# Substitutions in a minibinder against a PsbP C-terminal domain-containing protein

The target is a PsbP C-terminal domain-containing protein from Kiritimatiellaceae bacterium.

Target sequence: MKWFRVATVGLLLVGCGEERVETYEVPKAKGAVEAPVKMLSAPMQLGFVADLPAGWSERPGQGMRIVSYAIEGTLIDLYAIKLGMGDLTSNVNRWRGQVDLPEASAEAIAAAAKPLMADGAPVQFVELFNEEADKGILAAIVDRSPMYWYFTAKGSVAELKTHSADIQRFINSIRFE

Starting binder: QKFRTPEEFLEHLERLVRKAKNKKEAKKVADRLVNFLESGGGQSPALKEIIRRILRALDERFPGAFPRAFFIQLYGFLR

A model of the two together, with the target as the first chain:
């Protein structure tokens, strides 16, 4: 119950704390999980395939989100987008703002990023946790020039820590078409 | 500051691009636009038109500050 509900998601956000200039009013969502469950055959239009961990369900994307995933028993909001801009420092500081963390230096961000691979493409994987606000983001930046693929999971700190290994395994299983 | 509608928020971003003094300020606006799109915003034709104005202003006022692929992809989404 004290478990949060804002996410995220739905948006929020917001400039940096020192110049708190604006916020969105985001209606409380019923969670990231959508009622309809989609069968597996549709993924061929995504531009990749991957091994879905147990308890995950694929959901249709919306807007810029190519695809979303529900993880059973959690409120994690996990999705993928493609974007033609992939600077690690800028994207990590953008995500830090989404979870109410101050900006970090490029050196700190580079030192904290964990290298992974997705179908031979290099991945930078980051974990961002605001323990006080109980908000976090796990994000994978997959460099597939000229586009970057971003796989982003937003949720409570405990849920993200519990599912981080499955999320990393999912990223490692990606095969681009 | 709180915005009552997505249109109000995007119009504020447009004003910030027009006031921006350098590419660092322009990049902050672009980040907020990306956050809005990432969360699912920008799907109605009216919102897409405001977003096109923001992108045009970024490109005209700060040429070379953003990769070409950034604009190509976002304009493609806005079609």
């Amino acid at each position: 119950m004290k478990w949060f509900r804002v996410a995220t998601v739905g948006l929020l956000l917001v400039g940096c704390g020192e110049e708190r200039v604006e916020t969105y009013e985001v209606p409380k969502a019923k969670g990231a999980v959508e009622a309809p469950v989609k069968m597996l055959s549709a993924p061929m239009q995504l531009g990749f395939v991957a091994d879905l961990p147990a308890g995950w369900s694929e959901r249709p994307g919306q807007g810029m989100r190519i695809v979303s995933y529900a993880i059973e028993g959690t409120l994690i909001d996990l999705y993928a987008i493609k974007l033609g801009m992939g600077d690690l420092t800028s994207n990590v500081n953008r995500w830090r703002g989404q979870v109410d963390l101050p900006e970090a230096s490029a050196e700190a961000i580079a030192a904290a990023a964990k290298p992974l691979m997705a179908d031979g493409a290099p991945v930078q994987f980051v974990e961002l946790f605001n323990e006080e606000a109980d908000k976090g983001i796990l994000a994978a930046i997959v460099d597939r020039s000229p586009m970057y693929w971003y796989f982003t999971a937003k949720g409570s700190v405990a849920e993200l820590k519990t599912h981080s290994a499955d999320i990393q395994r999912f990223i490692n299983s990606i095969r681009f078409e | 500051q709180k915005f009552r509608t997505p249109e109000e928020f995007l119009e504020h971003l447009e004003r910030l691009v027009r006031k921006a003094k350098n590419k660092k300020e322009a990049k902050k606006v672009a980040d907020r636009l990306v956050n809005f799109l990432e969360s699912g915003g920008g799907q109605s034709p009216a919102l897409k038109e405001i977003i096109r104005r923001i992108l045009r202003a970024l490109d005209e006022r700060f040429p070379g500050a953003f990769p070409r692929a950034f604009f190509i992809q976002l304009y493609g989404f806005l079609r």

None of these binders has been made or tested, so all structures and binding effects are predictions.

## T5S and D31A

Problem: Binder Thr5 has no stable contact with the target, while Asp31 rests against target Arg94. What do T5S and D31A do?

Solution: Predicted binding is improved, and this candidate becomes the current lead. Ala31 still meets target Arg94, so an acid seems unnecessary here. Binder Ala69 also reaches target Pro146, and Phe70 gains a backbone hydrogen bond with target Gly84. Neither substitution can be credited alone.

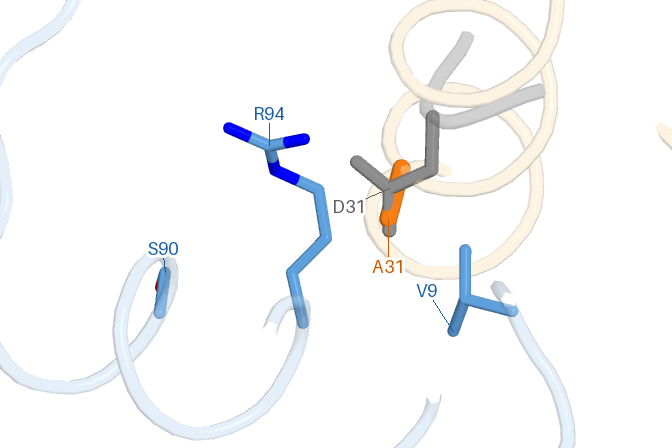
D31A near target Ser90 and Arg94, with the old side chain gray, the new one orange and target residues blue. Throughout, dashed lines are the polar contacts of just the one model drawn; the text follows the consensus of the predictions, so the two can differ.

## K2A, A31I, E38P and F70L

Problem: Binder Glu38 hydrogen-bonds to target Arg65, Tyr79 and Gln98 and forms a salt bridge with Arg94. Binder Lys2 grazes target Glu22, Ala31 meets target Arg94, and Phe70 covers target Leu83 and Met85. How do K2A, A31I, E38P and F70L fare?

Solution: The candidate is predicted to bind far worse. No reliable pose emerges, but proline removes the carboxylate and may distort helix 2.

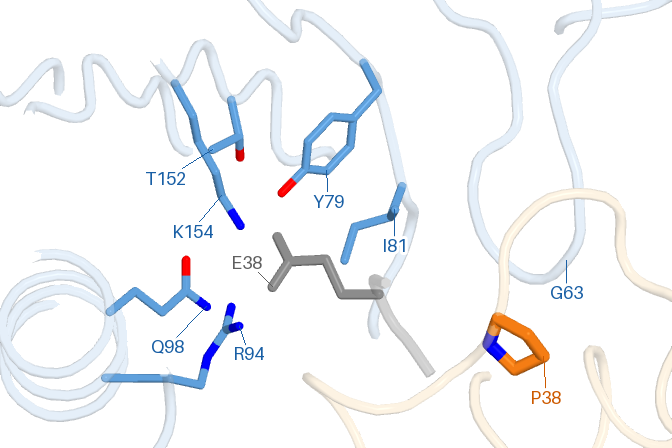
E38P laid onto the earlier pose, near target Tyr79, Arg94 and Gln98.

## F36Y and S39L

Problem: Binder Ser39 lies against target Tyr24, which binder Phe36 only brushes. What follows from F36Y and S39L?

Solution: The predicted effect is strongly negative. Tyr36 still brushes that tyrosine, while Leu39 merely skims target Val26, Arg65, Gln98 and Lys154. The binder shifts, possibly to accommodate the bulk, and loses packing at its Ala31, Pro67 and Ala69.

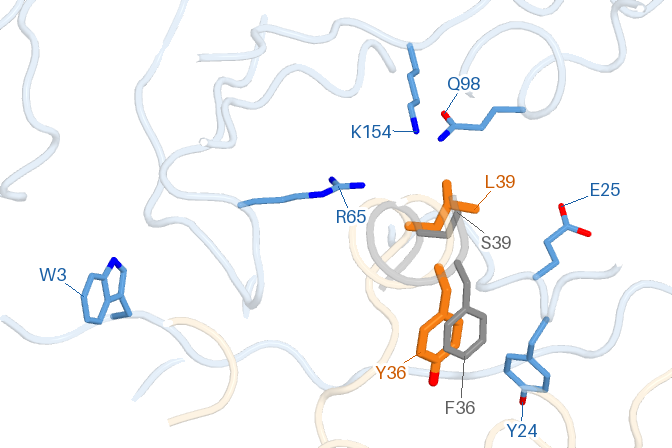
S39L and F36Y with target Tyr24, Arg65, Gln98 and Lys154.

## F9W and F70I

Problem: Binder Phe9 has no lasting target contact, whereas Phe70 lies across target Leu83 and Met85. What happens with F9W and F70I?

Solution: Predicted binding is sharply reduced, with no dependable pose to inspect. Isoleucine may be a poor substitute for a flat ring, or tryptophan may crowd the binder's fold.

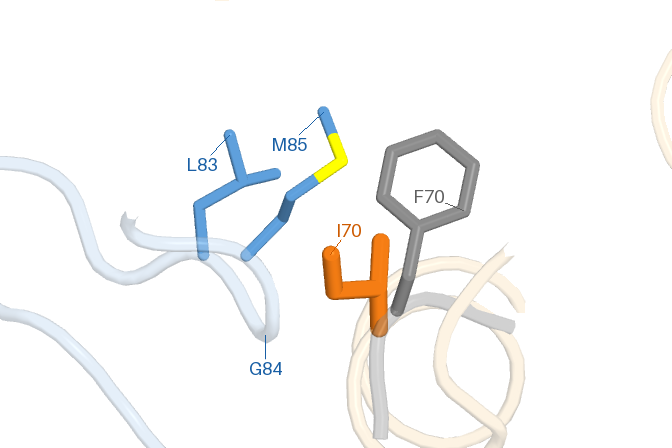
F70I laid onto the earlier pose beside target Leu83, Gly84 and Met85.

## Q43E and Q73S

Problem: Binder Gln43 grazes target Gly63. Binder Gln73 touches target Met147 and hydrogen-bonds to the backbone of target Lys82. How do Q43E and Q73S compare?

Solution: This candidate is predicted to bind better and becomes the current lead. In a shifted pose, Glu43 and Ser73 hydrogen-bond to the target backbone at Gly63 and Gly84, respectively. The smaller serine may let helix 4 settle closer: binder Ser73 and Leu74 meet target Leu83, and Ile72 reaches target Met147. Either substitution could be responsible.

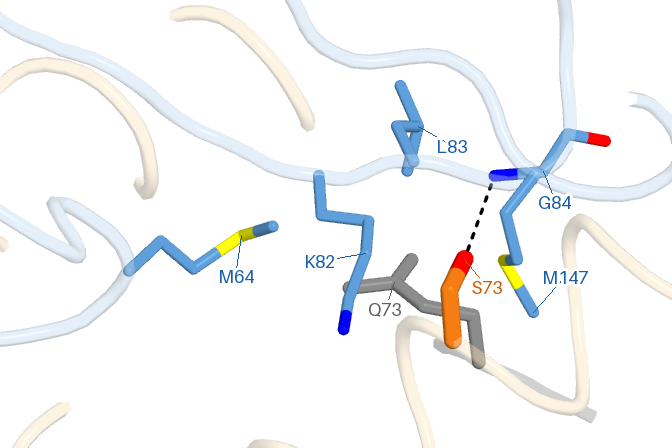
Q73S among target Lys82, Leu83, Gly84 and Met147.

## N35T and A69F

Problem: Binder Asn35 packs against and hydrogen-bonds to target Arg94 and Gln98, while Ala69 sits on target Gly84 and Pro146. What is the effect of N35T and A69F?

Solution: Predicted binding is reduced. Thr35 keeps the hydrogen bonds without the packing, and Phe69 adds target Met147. The pose moves, breaking bonds from binder Glu38 and Glu43 to target Gln98 and Gly63, respectively, which may outweigh the gain.

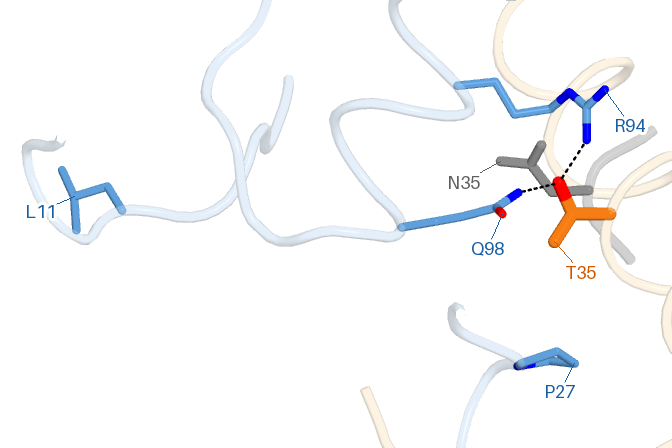
N35T beside target Arg94 and Gln98.

## F9M, F36N, G41L and F66R

Problem: Binder Phe36 touches target Val26, and Phe66 touches target Met85. Binder Phe9 and Gly41 lack stable partners. Where do F9M, F36N, G41L and F66R lead?

Solution: The predicted effect is negative and large. Asn36 and Arg66 lose those contacts, Met9 makes none, and Leu41 only brushes target Gln62 and Gly63. Helix 2 also loses packing, perhaps because the removed rings help support the fold.

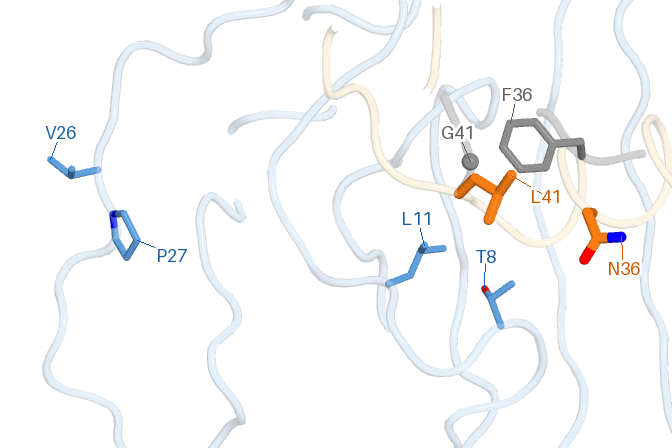
G41L and F36N with target Val26 and Pro27.

## F66Y and F70Y

Problem: Binder Phe66 and Phe70 both meet target Met85, and Phe70 also engages target Leu83 and Gly84. What does adding hydroxyls through F66Y and F70Y do?

Solution: The pair is predicted to bind much worse. Tyr66 leaves the target, and Tyr70 keeps its packing but loses the backbone bond to target Gly84. Polar groups may be hard to accommodate on this greasy patch.

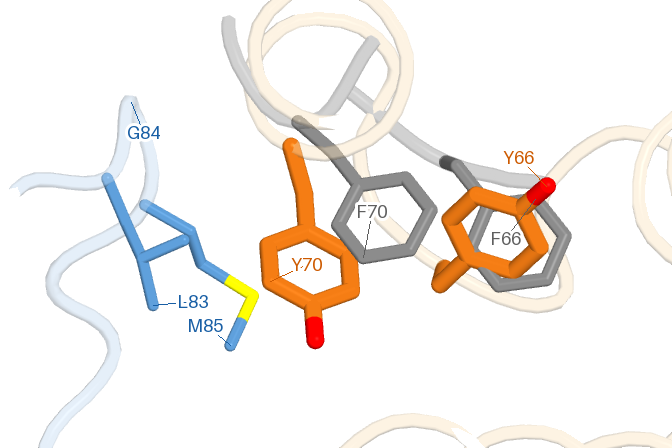
F70Y and F66Y near target Leu83, Gly84 and Met85.

## L37I and F77M

Problem: Binder Leu37 and Phe77 press on target Met64, with Phe77 also covering target Gly63. How does the interface respond to L37I and F77M?

Solution: The predicted effect is negative. Both new residues reach target Met64, but binder Met77 and Glu43 lose target Gly63 as the pose shifts. A flat ring may suit that glycine better than a flexible chain.

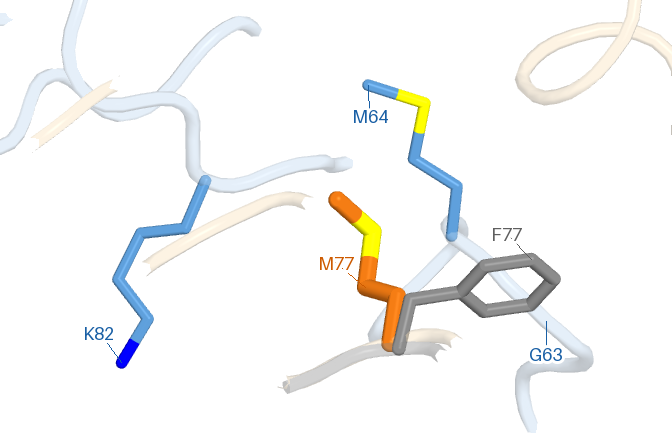
F77M near target Gly63 and Met64, with the old binder laid onto the new pose.

## Q1T and N35Y

Problem: Binder Gln1 now has no steady partner, while Asn35 bonds to target Arg94 and Gln98. What comes of Q1T and N35Y?

Solution: Predicted binding is greatly reduced. Thr1 stays unengaged, and Tyr35 leans on target Gln98 without the hydrogen bonds. Tyrosine is probably too long to reproduce asparagine's geometry.

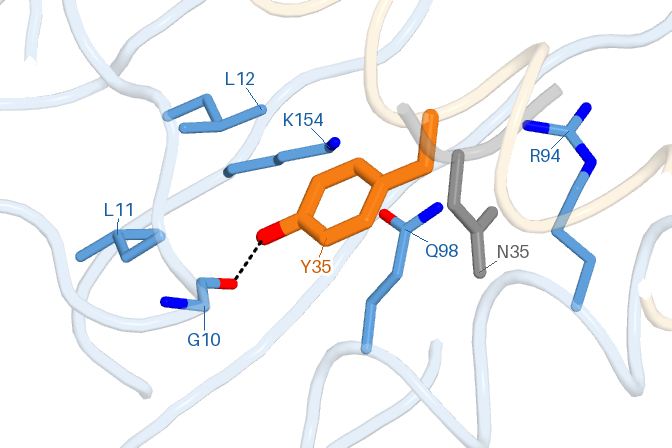
N35Y with target Arg94, Gln98 and Lys154.

## V34L, G41A, A46E and G76E

Problem: Binder Val34 contacts target Leu83 and Arg94, whereas binder Gly41, Ala46 and Gly76 have no stable target contacts. What do V34L, G41A, A46E and G76E bring?

Solution: The predicted effect is positive, making this the current lead. Leu34 keeps the same partners, Ala41 grazes target Val26, and the new glutamates stay unengaged. In the adjusted pose, binder Phe9 meets target Tyr24 and Glu38 bonds to target Trp95, though Ile72 leaves target Met147. Fuller packing and a stiffer backbone with fewer glycines could both contribute.

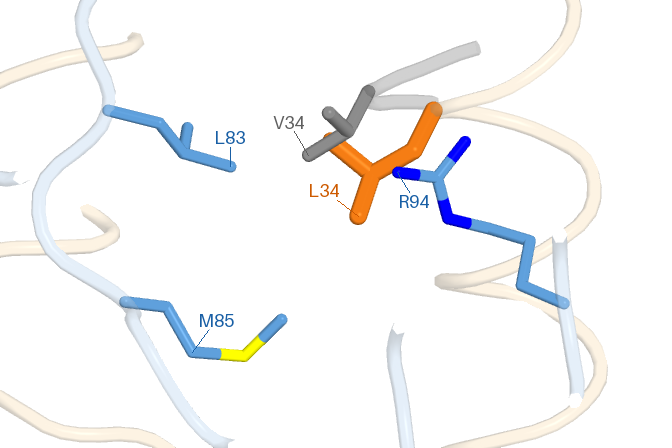
V34L beside target Leu83, Met85 and Arg94.

## L37I and P67K

Problem: Binder Leu37 rests on target Met64, and Pro67 on target Met85. How do L37I and P67K perform?

Solution: This candidate is predicted to bind worse. Ile37 retains its partner, but Lys67 has none. The lost proline contact is a plausible cause, although isoleucine's different branching may also matter.

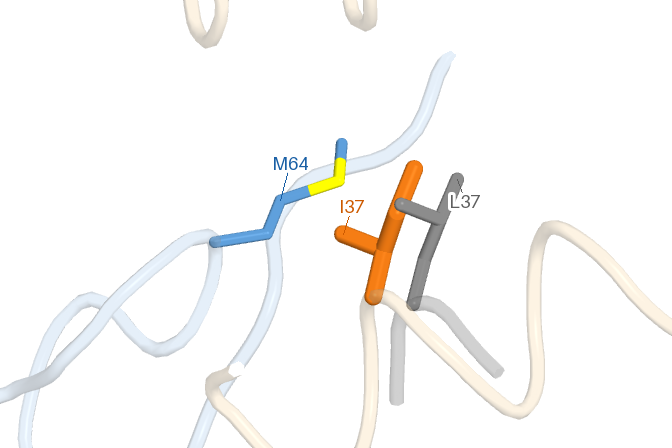
L37I next to target Met64.

## L37I, E38Y, P67R and F77L

Problem: Binder Glu38 now forms salt bridges with target Arg94 and Lys154. Binder Leu37 and Phe77 share target Met64, and Pro67 meets target Met85. What results from L37I, E38Y, P67R and F77L?

Solution: Predicted binding is reduced by a wide margin. The binder docks differently, with Tyr38 against target Lys114 and Leu116, Leu77 on target Pro115, Arg67 bonded to target Tyr148, and Ile37 free. Losing the acid may help dislodge it.

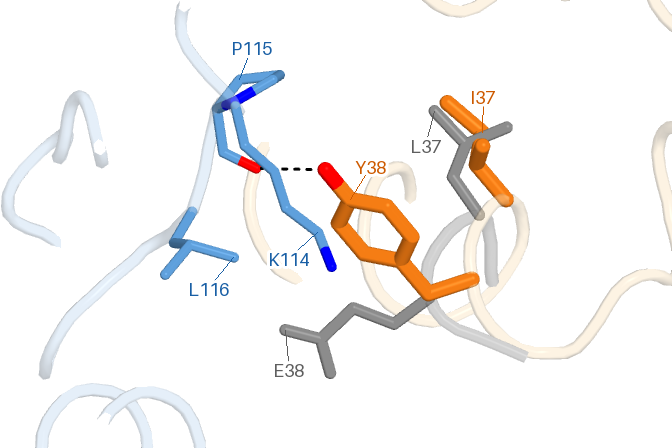
E38Y and L37I with target Lys114, Pro115 and Leu116, the old binder laid onto the new pose.

## L74H and F77Y

Problem: Binder Leu74 contacts target Met64 and Leu83, and Phe77 covers target Gly63 and Met64. What changes with L74H and F77Y?

Solution: The predicted effect is negative. Tyr77 preserves the ring's contacts, while His74 keeps only target Met64. Polar histidine may fit poorly between these hydrophobic residues, though its effect is not isolated.

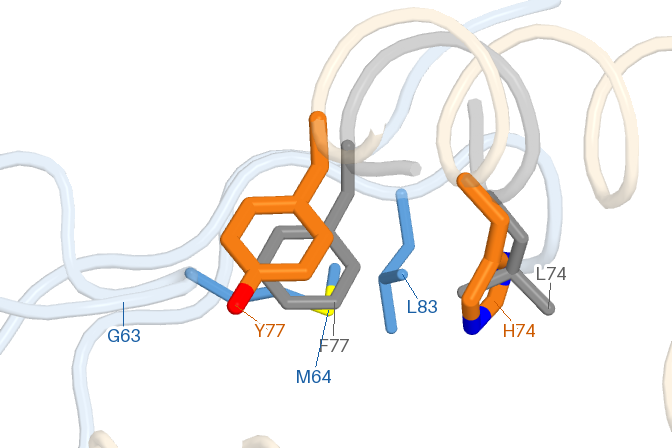
F77Y and L74H with target Gly63, Met64 and Leu83.

## F3K, A31N, L34V and N35V

Problem: Binder Phe3 lies on target Arg20 and Tyr24, while binder Ala31, Leu34 and Asn35 gather around target Arg94. How do F3K, A31N, L34V and N35V turn out?

Solution: Together they are predicted to bind worse. Asn31, Val34 and Val35 retain their packing, but Lys3 only skims target Thr23 and Glu25. Val35 lacks asparagine's hydrogen bonds, and binder Glu38 loses target Tyr79, suggesting a weakened polar network.

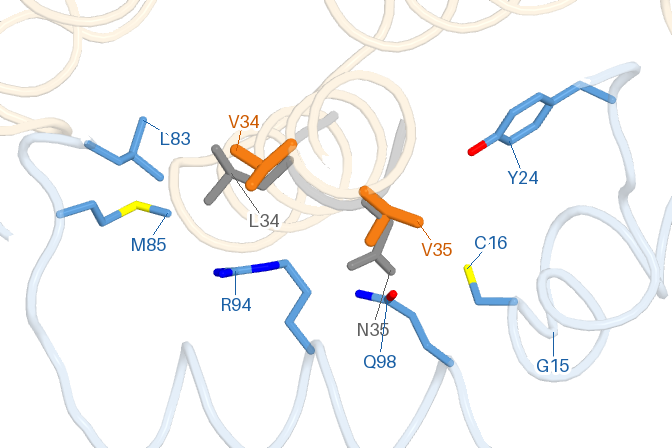
N35V and L34V near target Leu83, Arg94 and Gln98.

## Q1I, F9Y, N35Y and E38F

Problem: Binder Gln1 brushes target Arg20, and Phe9 meets target Tyr24. Binder Asn35 and Glu38 both engage target Arg94 and Gln98. What about Q1I, F9Y, N35Y and E38F?

Solution: Predicted binding is much reduced. Ile1 and Tyr9 make no stable contact, and Tyr35 only rests on target Gln98. Phe38 touches target Met64, Ile81 and Arg94 and keeps the backbone bond to target Arg65, but packing apparently cannot replace the lost polar interactions.

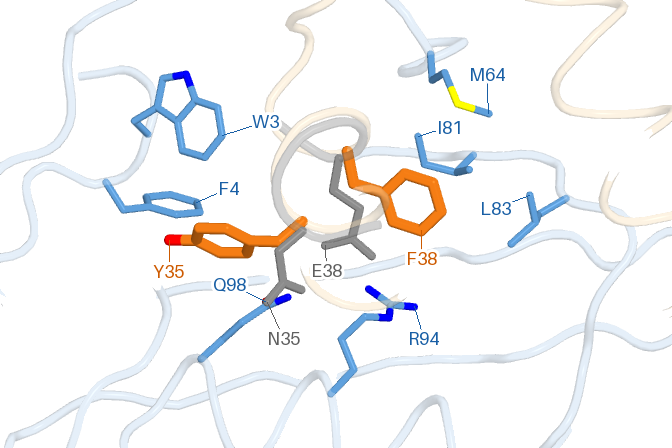
E38F and N35Y among target Met64, Ile81, Arg94 and Gln98.

## L34I and E43D

Problem: Binder Leu34 touches target Leu83 and Arg94, while Glu43 meets target Gln62 and bonds to target Gly63. What difference do L34I and E43D make?

Solution: Predicted binding is essentially unchanged, and the current lead stays. Ile34 keeps the same partners, while the shorter Asp43 touches target Gly63 without the hydrogen bond. Binder Ile72 regains target Met147 as Pro67 leaves target Met85, so gains and losses may cancel.

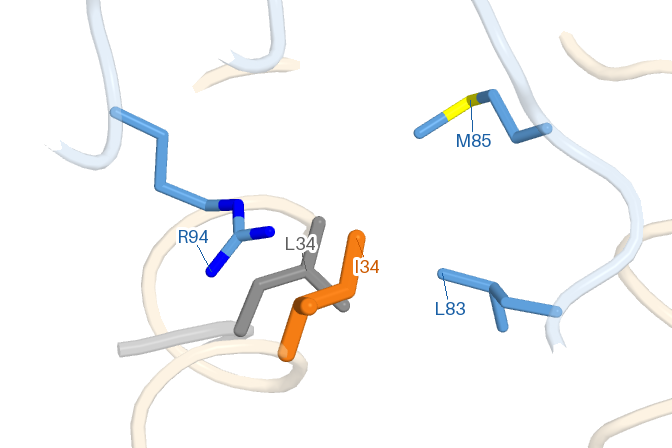
L34I beside target Leu83, Met85 and Arg94.

## The final design

The best design carries T5S, D31A, V34L, G41A, Q43E, A46E, Q73S and G76E, and is predicted to bind far better than the starting binder.

Final binder: QKFRSPEEFLEHLERLVRKAKNKKEAKKVAARLLNFLESGAGESPELKEIIRRILRALDERFPGAFPRAFFISLYEFLR

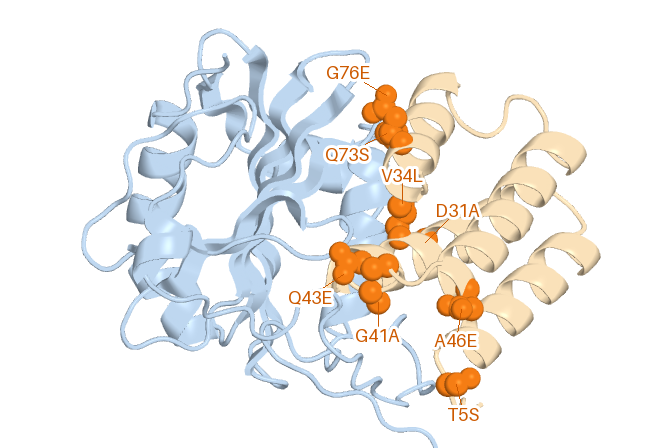
The final complex, with the target pale blue, the binder pale orange and side chains that differ from the start as orange spheres.

## What this target wants from a binder

The predictions favor a polar center on helix 2. Binder Glu38 offers an acid to target Arg94 and Lys154 and hydrogen-bonds to target Tyr79, Trp95 and Gln98. Beside it, a compact Asn35 bonds to target Arg94 and Gln98. Alanine suffices at binder position 31, and leucine or isoleucine suits position 34.

Around that center, the models prefer hydrophobic side chains: binder Leu37, Leu74 and Phe77 on target Met64, binder Pro67 and Phe70 on target Met85, and binder Phe3, Pro6 and Phe9 on target Tyr24. A small Ser73 and an acidic Glu43 let the binder hydrogen-bond to the target's loop backbones, although the latter bond appears dispensable.

The predictions disfavor aromatic residues at binder positions 35 and 38, proline at 38, and replacing the phenylalanines at 36, 66, 70 and 77. Because every candidate combines substitutions, these preferences are inferences from patterns, with no single residue's effect isolated.